The binder covers an alanine-rich helix of a PadR-like family transcriptional regulator from Actinomycetes, along with a stretch near the N-terminus and a neighbouring patch containing a tryptophan. The sequence shown may be one domain of the protein.

Target: MTTPPRLTKATLAVIDVLTAANEADPMWGLRICEEADLGPGTVYPILERLAEIGWLTSYWEAEQPSGRPRRRYYQLTGAGRMEAAAAKAARESRRRRWRPRGTAAPGFEAP

Starting nanobody (VHH): QVQLQESGGGLVQPGGSLRLSCAASGRTFELVGASWFRQAPGKEREFVATANLVEGSAFYADSVQGRFTVSRDNAKNTVYLQMNSLKPEDTAVYYCAILVEEDEDDFYLYWGQGTQVTVSS

In silico complex, binder last:
Amino acid sequence: MTTPPRLTKATLAVIDVLTAANEADPMWGLRICEEADLGPGTVYPILERLAEIGWLTSYWEAEQPSGRPRRRYYQLTGAGRMEAAAAKAARESRRRRWRPRGTAAPGFEAP
Amino acid sequence: QVQLQESGGGLVQPGGSLRLSCAASGRTFELVGASWFRQAPGKEREFVATANLVEGSAFYADSVQGRFTVSRDNAKNTVYLQMNSLKPEDTAVYYCAILVEEDEDDFYLYWGQGTQVTVSS
């Protein structure tokens, strides 16, 4: 049974954290939980679903001299960044749509 | 549920052009975003292009920048990938992925079935 991925409020929060990340300051599972203020039971399934649809990639931290468990780092793909931004923009535009009927702004309904 | 119909693929000579279509139909929804991926035989699926249909911005893989353009039909729930200056390396099955809003703040990602593009002398 295949259900299309849904962008929940929790999913958008995880994406916000990943959007702020960069190569010099990468994100791993527990750090994402802390920054998104969500539990691991919520965050990890989101990460797996985002990876499955190609919005997210991951890679393992290099082996550490300390011997501690390696972290799995996560980052957004170009598609992930743009699609999430589109969803956020749609939400914001709907909250600001108090104008009378007329020509639609770019990215809503084209005349 | 939203249904996607992909079309516009086929065989074309190097330097030619094709326009892929990804048409969405179904219950009331708004198109929010569109992405294209491609997969050549024996290779991993790769990102091609994406567009924020609300903001009107787009992002392209380096390999297609300047040759491919995502656009939208103002009167339809259809997005297009215009592919110009095609090369044999562009040969692949192309997949569209459409982000829609079906209810307030309910966003869903739908995948097309794929369409073959072959660029050959």
């Amino acid at each position: 049974m295949t259900t299309p991925p849904r962008l929940t409020k929790a999913t958008l929060a995880v994406i916000d954290v990943l959007t702020a990340a960069n190569e010099a300051d990468p994100m791993w599972g527990l750090r994402i939980c802390e920054e998104a203020d969500l539990g691991p039971g919520t965050v990890y399934p989101i990460l797996e679903r985002l990876a499955e649809i190609g919005w997210l990639t991951s890679y393992w931290e290099a082996e550490q001299p300390s011997g501690r468990p390696r972290r799995r780092y996560y980052q957004l793909t170009g598609a992930g960044r743009m699609e999430a931004a589109a969803a956020k923009a749609a939400r914001e535009s709907r909250r600001r749509r108090w104008r009378p009927r007329g020509t639609a702004a770019p990215g809503f309904e084209a005349p | 549920q939203v249904q996607l119909q992909e079309s516009g693929g086929g065989l074309v000579q190097p330097g030619g052009s094709l326009r892929l279509s990804c048409a969405a139909s179904g219950r009331t929804f708004e198109l929010v975003g569109a992405s294209w991926f491609r997969q050549a035989p024996g290779k991993e699926r790769e990102f091609v292009a994406t567009a924020n249909l609300v903001e009107g911005s787009a992002f392209y893989a380096d390999s297609v920048q300047g040759r491919f353009t995502v656009s939208r039909d103002n009167a339809k729930n259809t997005v297009y990938l215009q592919m110009n200056s095609l090369k044999p390396e562009d040969t692949a099955v192309y997949y569209c992925a459409i982000l829609v809003e079906e209810d307030e703040d309910d966003f869903y990602l739908y995948w097309g079935q794929g369409t073959q593009v072959t660029v050959s002398s």

All structures and binding outcomes here come from computation, and none is measured in an experiment. Residues are numbered sequentially along each chain, not by an antibody scheme.

Initially, the binder's CDR1 and CDR2 lie along the helix. CDR3 reaches Arg94 of that helix and makes backbone hydrogen bonds with target Pro5 and Leu7. Each candidate carries one replacement in the binder and is compared with the parent sequence, meaning the best design so far.

## Leu99 to Asn

Leu99 in CDR3 rests against target Leu7 and Glu83. Predicted binding for the Asn variant is lower than for the parent sequence. The complex cannot be modelled reliably, but a polar amide is probably a poor substitute for leucine's fit against Leu7.

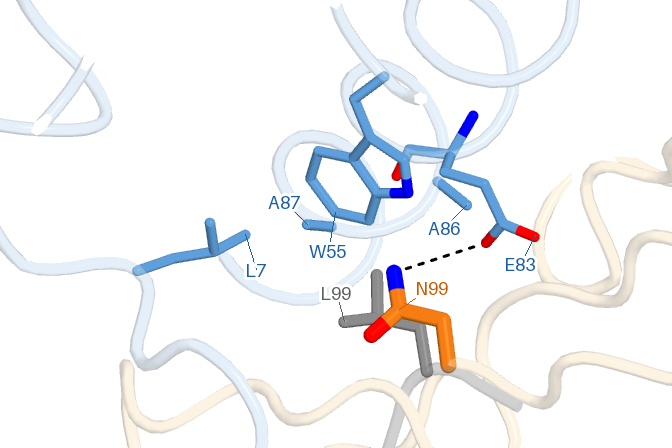
Leu99 to Asn near target Leu7, Trp55 and Glu83, with the old side chain gray, the new one orange and target residues blue. The close-ups each come from a single predicted structure, whose polar contacts are dashed; the description keeps to bonds found in a majority of the models.

## Thr50 to Trp

Thr50 in CDR2 sits against Ala79 and Met82 of the target helix. Tryptophan here greatly weakens the predicted interaction. No dependable pose emerges, and the indole is likely too large for a space that threonine fills.

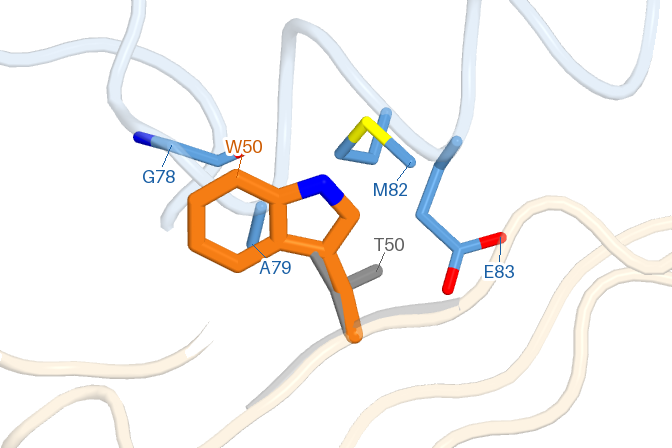
Thr50 to Trp, overlaid on the parent's pose, near target Ala79 and Met82.

## Leu99 to Tyr

This candidate puts an aromatic ring where Leu99 meets target Leu7 and Glu83. With tyrosine in place, binding is expected to weaken sharply. The binder's placement is uncertain. Taken with the asparagine result, this suggests that the site needs both leucine's size and its nonpolar character.

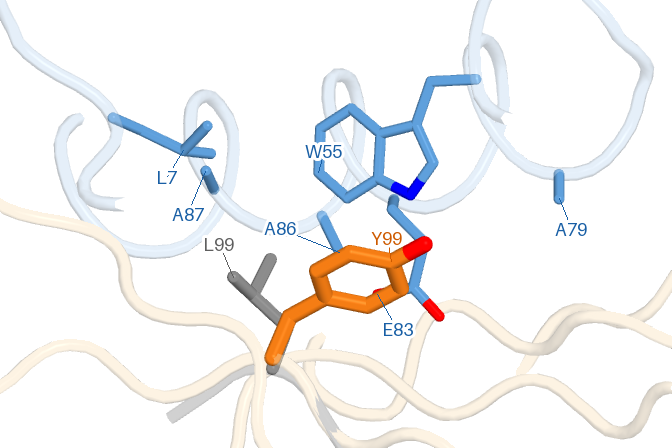
Leu99 to Tyr, overlaid on the parent's pose, near target Leu7, Trp55 and Glu83.

## Phe107 to Ser

Phe107 in CDR3 lies among target Leu7, Ala87, Ala90 and Arg91, and its backbone hydrogen-bonds to that of Leu7. In predicted binding, serine makes the binder far inferior to the parent sequence. There is no trustworthy pose, but losing the ring presumably empties a hydrophobic pocket between the N-terminal stretch and the helix.

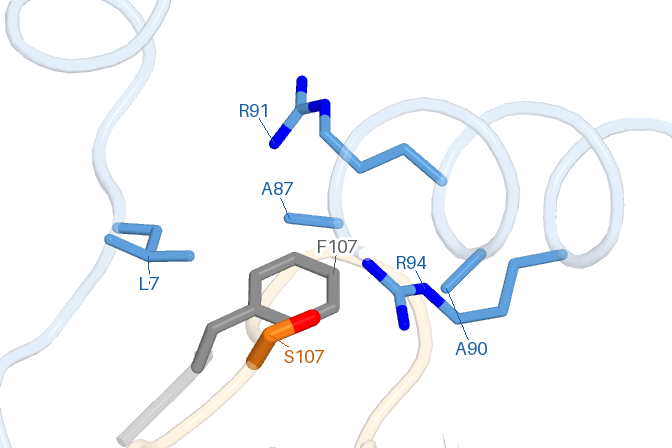
Phe107 to Ser near target Leu7, Ala87, Ala90 and Arg91.

## Thr50 to Asn

Asparagine is close in size to Thr50, which touches target Ala79 and Met82. With it in place, the binder is predicted to bind worse. The model settles on no clear arrangement. Asparagine lacks threonine's methyl group and is more polar, which may suit these nonpolar neighbours poorly.

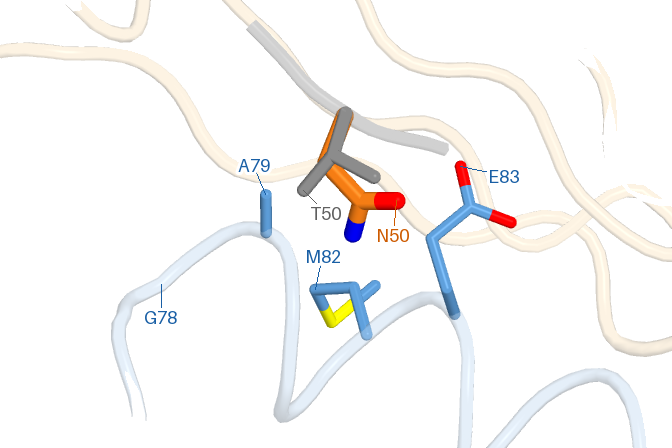
Thr50 to Asn, overlaid on the parent's pose, near target Ala79 and Met82.

## Phe107 to Trp

This replacement enlarges the ring held by target Leu7, Ala87, Ala90 and Arg91. The binder ends up with much poorer predicted binding. Its pose is unresolved, though the result suggests that aromatic character is not enough and the ring must also fit the pocket.

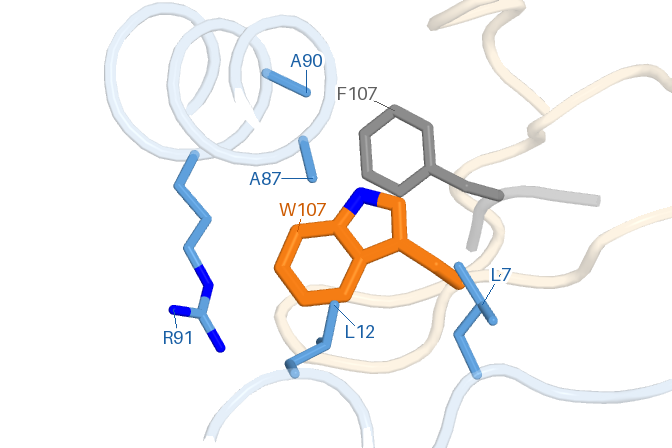
Phe107 to Trp near target Leu7, Leu12, Ala87, Ala90 and Arg91.

## Asn52 to Leu

Asn52 in CDR2 lies against target Ala86. Computed binding strength for the Leu variant is far below that of the parent sequence. Without a reliable pose the cause is open: leucine may crowd the helix, or the amide may help shape CDR2.

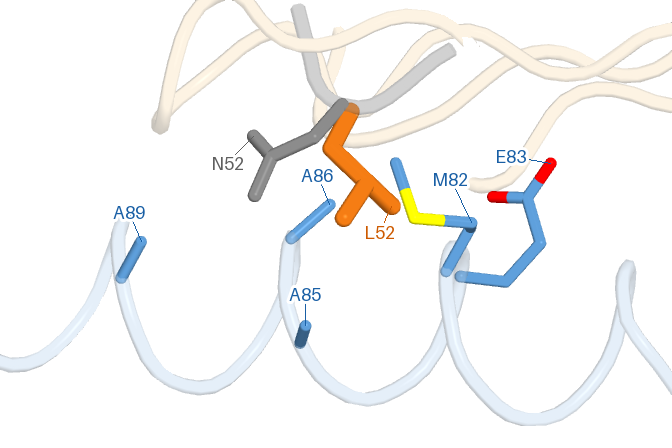
Asn52 to Leu, overlaid on the parent's pose, near target Met82, Ala86 and Ala89.

## Asp106 to Glu

Asp106 in CDR3 forms a salt bridge with target Arg6. Glutamate, with the same charge and a longer reach, strengthens the predicted interaction. Glu106 only grazes Arg6 and the salt bridge is gone, so the contacts do not explain the gain. This candidate becomes the parent sequence.

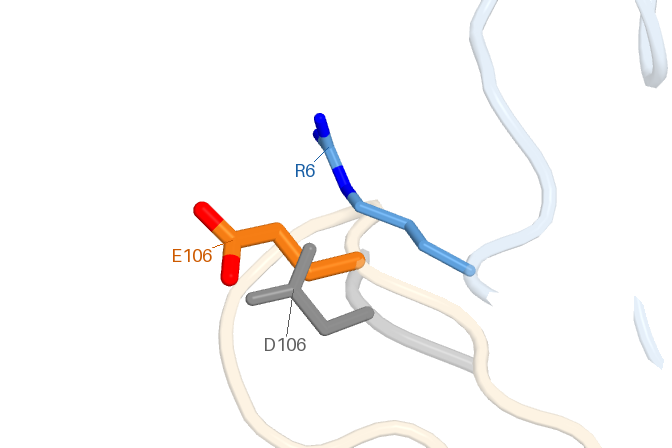
Asp106 to Glu beside target Arg6.

## Leu109 to Val

Leu109 in CDR3 leans on target Ile53 and Trp55 and makes a backbone hydrogen bond with Pro5. With valine, binding should weaken, according to the model. Val109 keeps all these contacts, and binder Glu106 moves against target Arg6. The shorter side chain may fill the hydrophobic patch less completely, though the contacts alone do not show this.

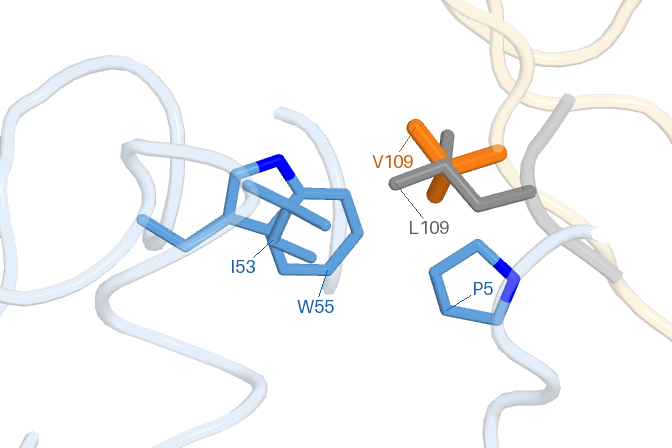
Leu109 to Val near target Pro5, Ile53 and Trp55.

## Glu55 to Phe

Binder Glu55 in CDR2 touches target Ala89. For predicted binding, phenylalanine leaves the candidate far behind the parent sequence. No convincing complex forms in the model. A lone alanine may offer too little shelter for a large ring, and the lost negative charge could matter near this arginine-rich helix.

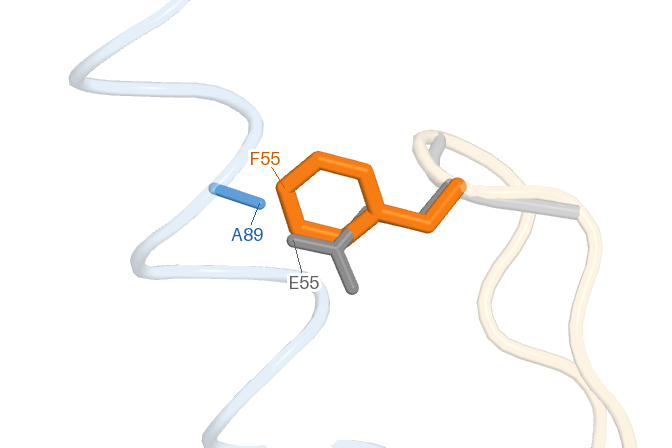
Glu55 to Phe beside target Ala89.

## Glu104 to Asp

Glu104 in CDR3 rests against target Arg94. Shortened to aspartate, it gives a binder predicted to bind better. Asp104 has no lasting contact with the target, but binder Asp105 now lies against Arg94, and Glu106 contacts target Arg6 and forms a salt bridge with it. The benefit is probably indirect, through a loop that positions its other acids better. Asp104 is carried forward with Glu106.

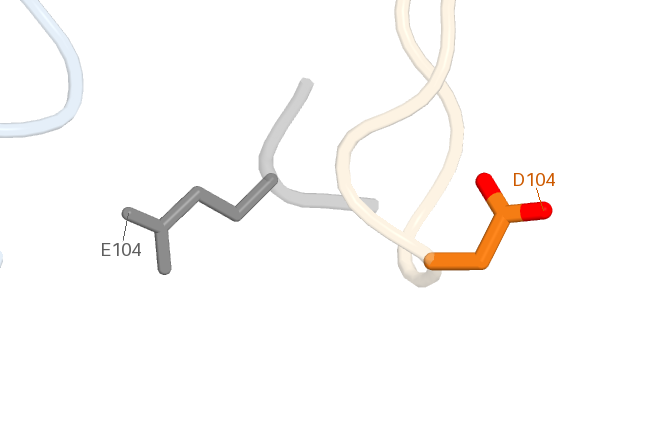
Glu104 to Asp, with the old binder overlaid on the new pose and no target residue near enough to draw.

## Glu101 to Leu

Glu101 in CDR3 lies against target Arg94 and forms a salt bridge with it. With leucine here, the binder ends up binding far better in the prediction.

Leu101 contacts target Ala90 and Arg94. Binder Glu30 gains a salt bridge to Arg94, Glu102 makes a backbone hydrogen bond to it, and Phe59 meets target Met82. Binder Asp105 no longer lies against Arg94, though their salt bridge is present, and Phe107 leaves target Ala90. Leucine likely covers the alanine and the arginine's aliphatic stem while other acids satisfy the charge. Leu101 joins the parent sequence.

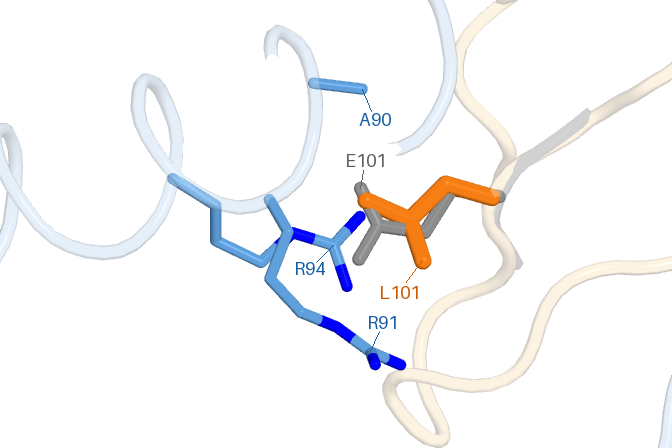
Glu101 to Leu near target Ala90, Arg91 and Arg94.

## Ser57 to Gly

Ser57 in CDR2 only brushes target Met82. Predicted binding for the Gly variant is about level with the parent sequence. Gly57 is just as marginal, while binder Val32 and Leu99 pick up target Ala87 and Leu7, respectively. The serine side chain seems to contribute little, and the parent stays.

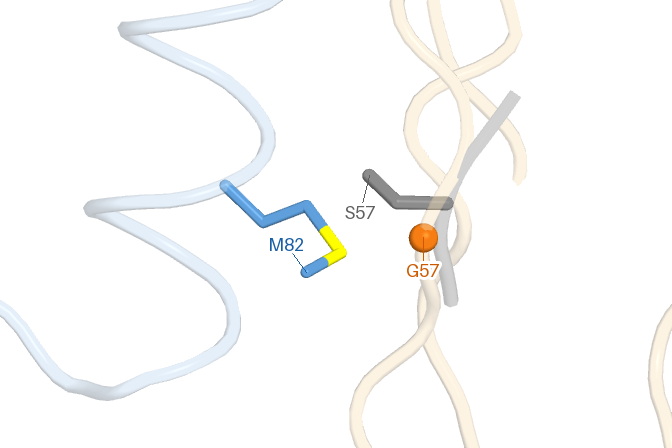
Ser57 to Gly beside target Met82.

## Ser57 to Arg

Here a long, positive side chain replaces the serine at the edge of target Met82. It leaves the predicted interaction essentially unchanged. Arg57 lies against Met82 while binder Phe59 loses that contact, and Glu106 gains a salt bridge with target Lys9. These shifts may cancel out, and the replacement is not kept.

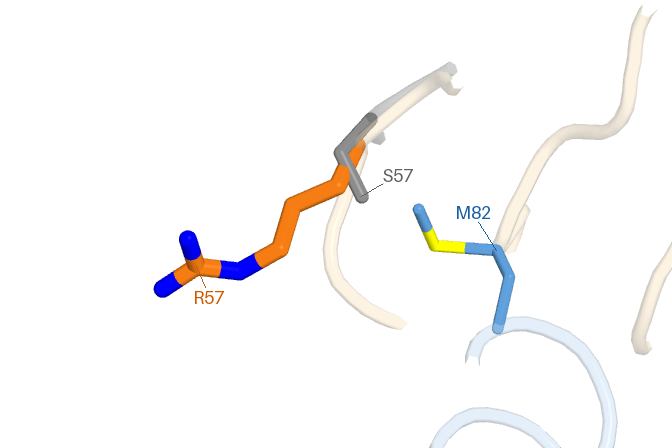
Ser57 to Arg beside target Met82.

## Thr50 to Asp

This candidate puts a charge at Thr50, against target Ala79 and Met82. Binding is expected to weaken greatly. The pose is unreliable, but burying a carboxylate against nonpolar residues, close to target Glu83, is probably costly.

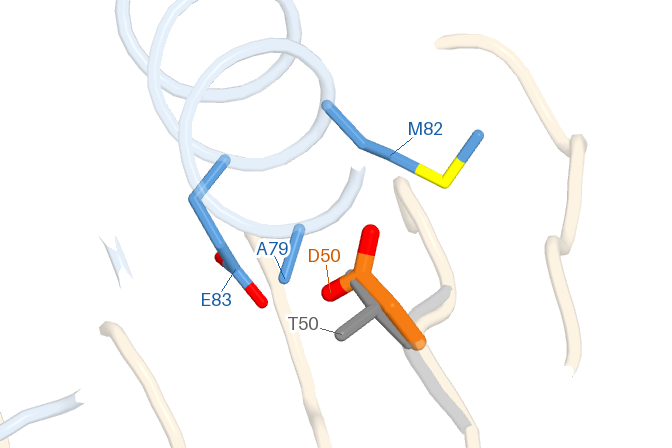
Thr50 to Asp, overlaid on the parent's pose, near target Ala79, Met82 and Glu83.

## Ser57 to Ile

A branched hydrophobic residue replaces Ser57, which scarcely reaches target Met82. In predicted binding, isoleucine puts the binder roughly on par with the parent sequence. Ile57 gains contact with Met82 and binder Phe59 again loses it, apparently an even trade. Ser57 remains.

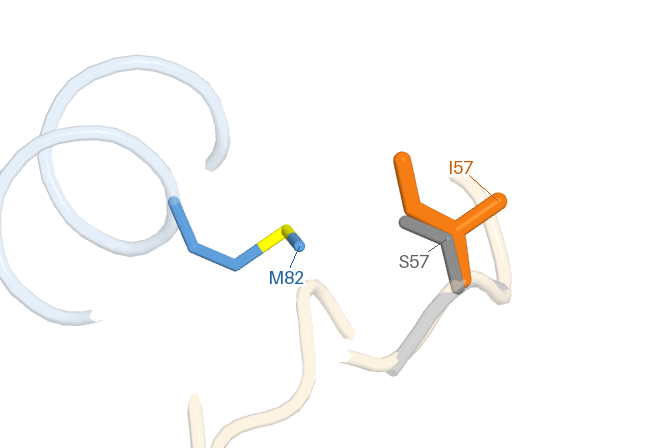
Ser57 to Ile beside target Met82.

## Gly33 to Phe

Gly33 in CDR1 makes only faint contact with target Glu83. With phenylalanine in place, the binder is predicted to bind much worse. The ring reaches target Trp55 and Glu83, but binder Leu99 trades Trp55 for Leu7, Phe37 loses target Gly54, and Tyr108 loses target Pro5. Binder Val32 and Phe59 gain target Ala87 and Ala79, respectively. The ring seems to wedge into an occupied space and disturb its neighbours.

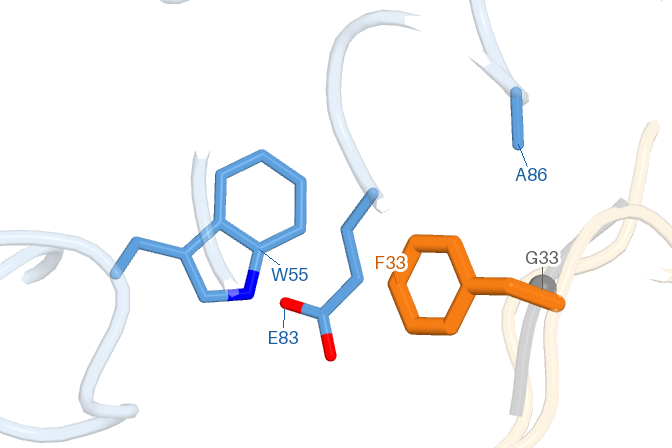
Gly33 to Phe near target Trp55, Glu83 and Ala86.

## Phe107 to Glu

Phe107 now sits among target Leu7, Leu12, Ala87 and Arg91, still bonded to the backbone of Leu7. Glutamate leaves the binder with far weaker predicted binding. No credible pose results. Any attraction to Arg91 presumably cannot repay losing the ring and placing a charge among leucines.

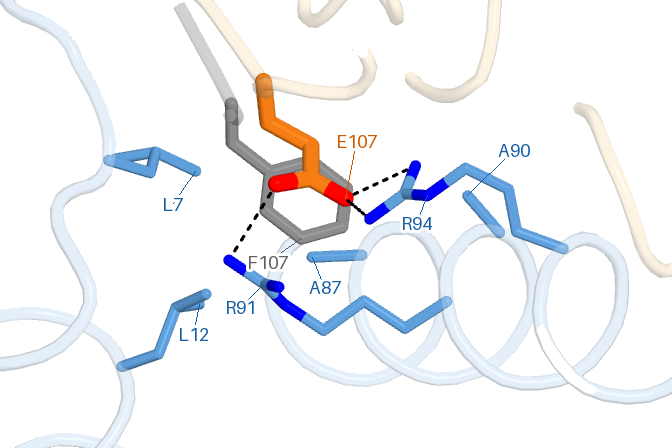
Phe107 to Glu near target Leu7, Leu12, Ala87 and Arg91.

## Thr50 to Phe

This replacement sets a nonpolar ring at Thr50, beside target Ala79 and Met82. Computed binding strength is far lower than for the parent sequence. Phe50 touches target Met82 and Glu83 but not Ala79. Binder Phe37 loses target Gly54 and Asn52 loses Met82, while Leu99 gains target Leu7. As with tryptophan, the bulk probably keeps the binder from seating closely.

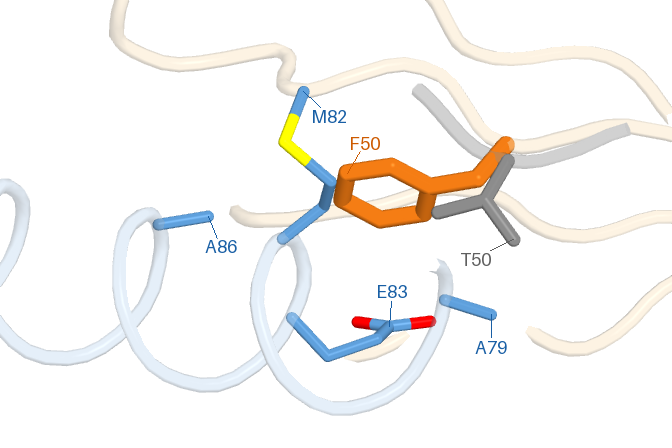
Thr50 to Phe near target Ala79, Met82 and Glu83.

## What the target wants from a binder

The best design combines Asp106 to Glu, Glu104 to Asp and Glu101 to Leu. Its interface is modelled with confidence, and its predicted binding is far better than that of the starting nanobody.

Final sequence: QVQLQESGGGLVQPGGSLRLSCAASGRTFELVGASWFRQAPGKEREFVATANLVEGSAFYADSVQGRFTVSRDNAKNTVYLQMNSLKPEDTAVYYCAILVLEDDDEFYLYWGQGTQVTVSS

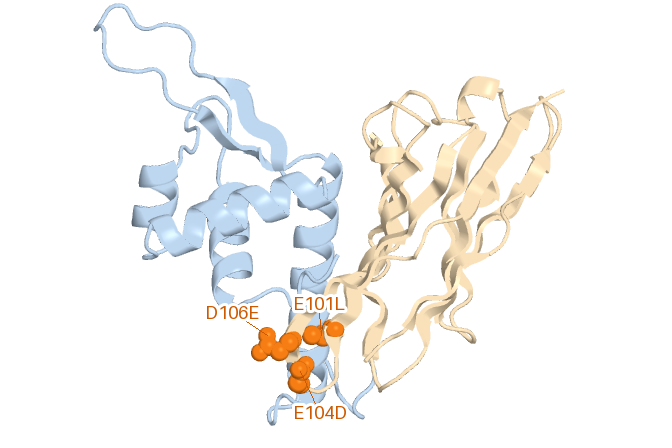
The final complex, with the target pale blue, the binder pale orange and side chains that differ from the start as orange spheres.

The predictions favor closely fitting hydrophobic side chains in CDR3: Phe107 between target Leu7 and the helix, Leu99 against target Trp55 and Glu83, Leu109 on target Ile53 and Trp55, and Leu101 over target Ala90 and Arg94. The backbones of binder residues 107 and 109 pair with target Leu7 and Pro5. Binder Ala34 and Ser35 hydrogen-bond to target Glu83, though neither is varied here.

Acids suit the edge of the interface, with binder Glu30 and Asp105 pairing with target Arg94 and Glu106 beside target Arg6. The shorter aspartate is favored at binder position 104. An individual salt bridge can be expendable, as position 101 shows.

Along the helix, the predictions favor keeping binder Gly33, Thr50 and Asn52 compact and retaining Glu55, while position 57 tolerates varied chemistry without gain. They disfavor aromatic bulk at 33, 50, 55 and 99, leucine at 52, an amide at 50 or 99, a negative charge at 50 or 107, and shortening Leu109. At 107, both the smaller serine and the larger tryptophan fall far short of phenylalanine.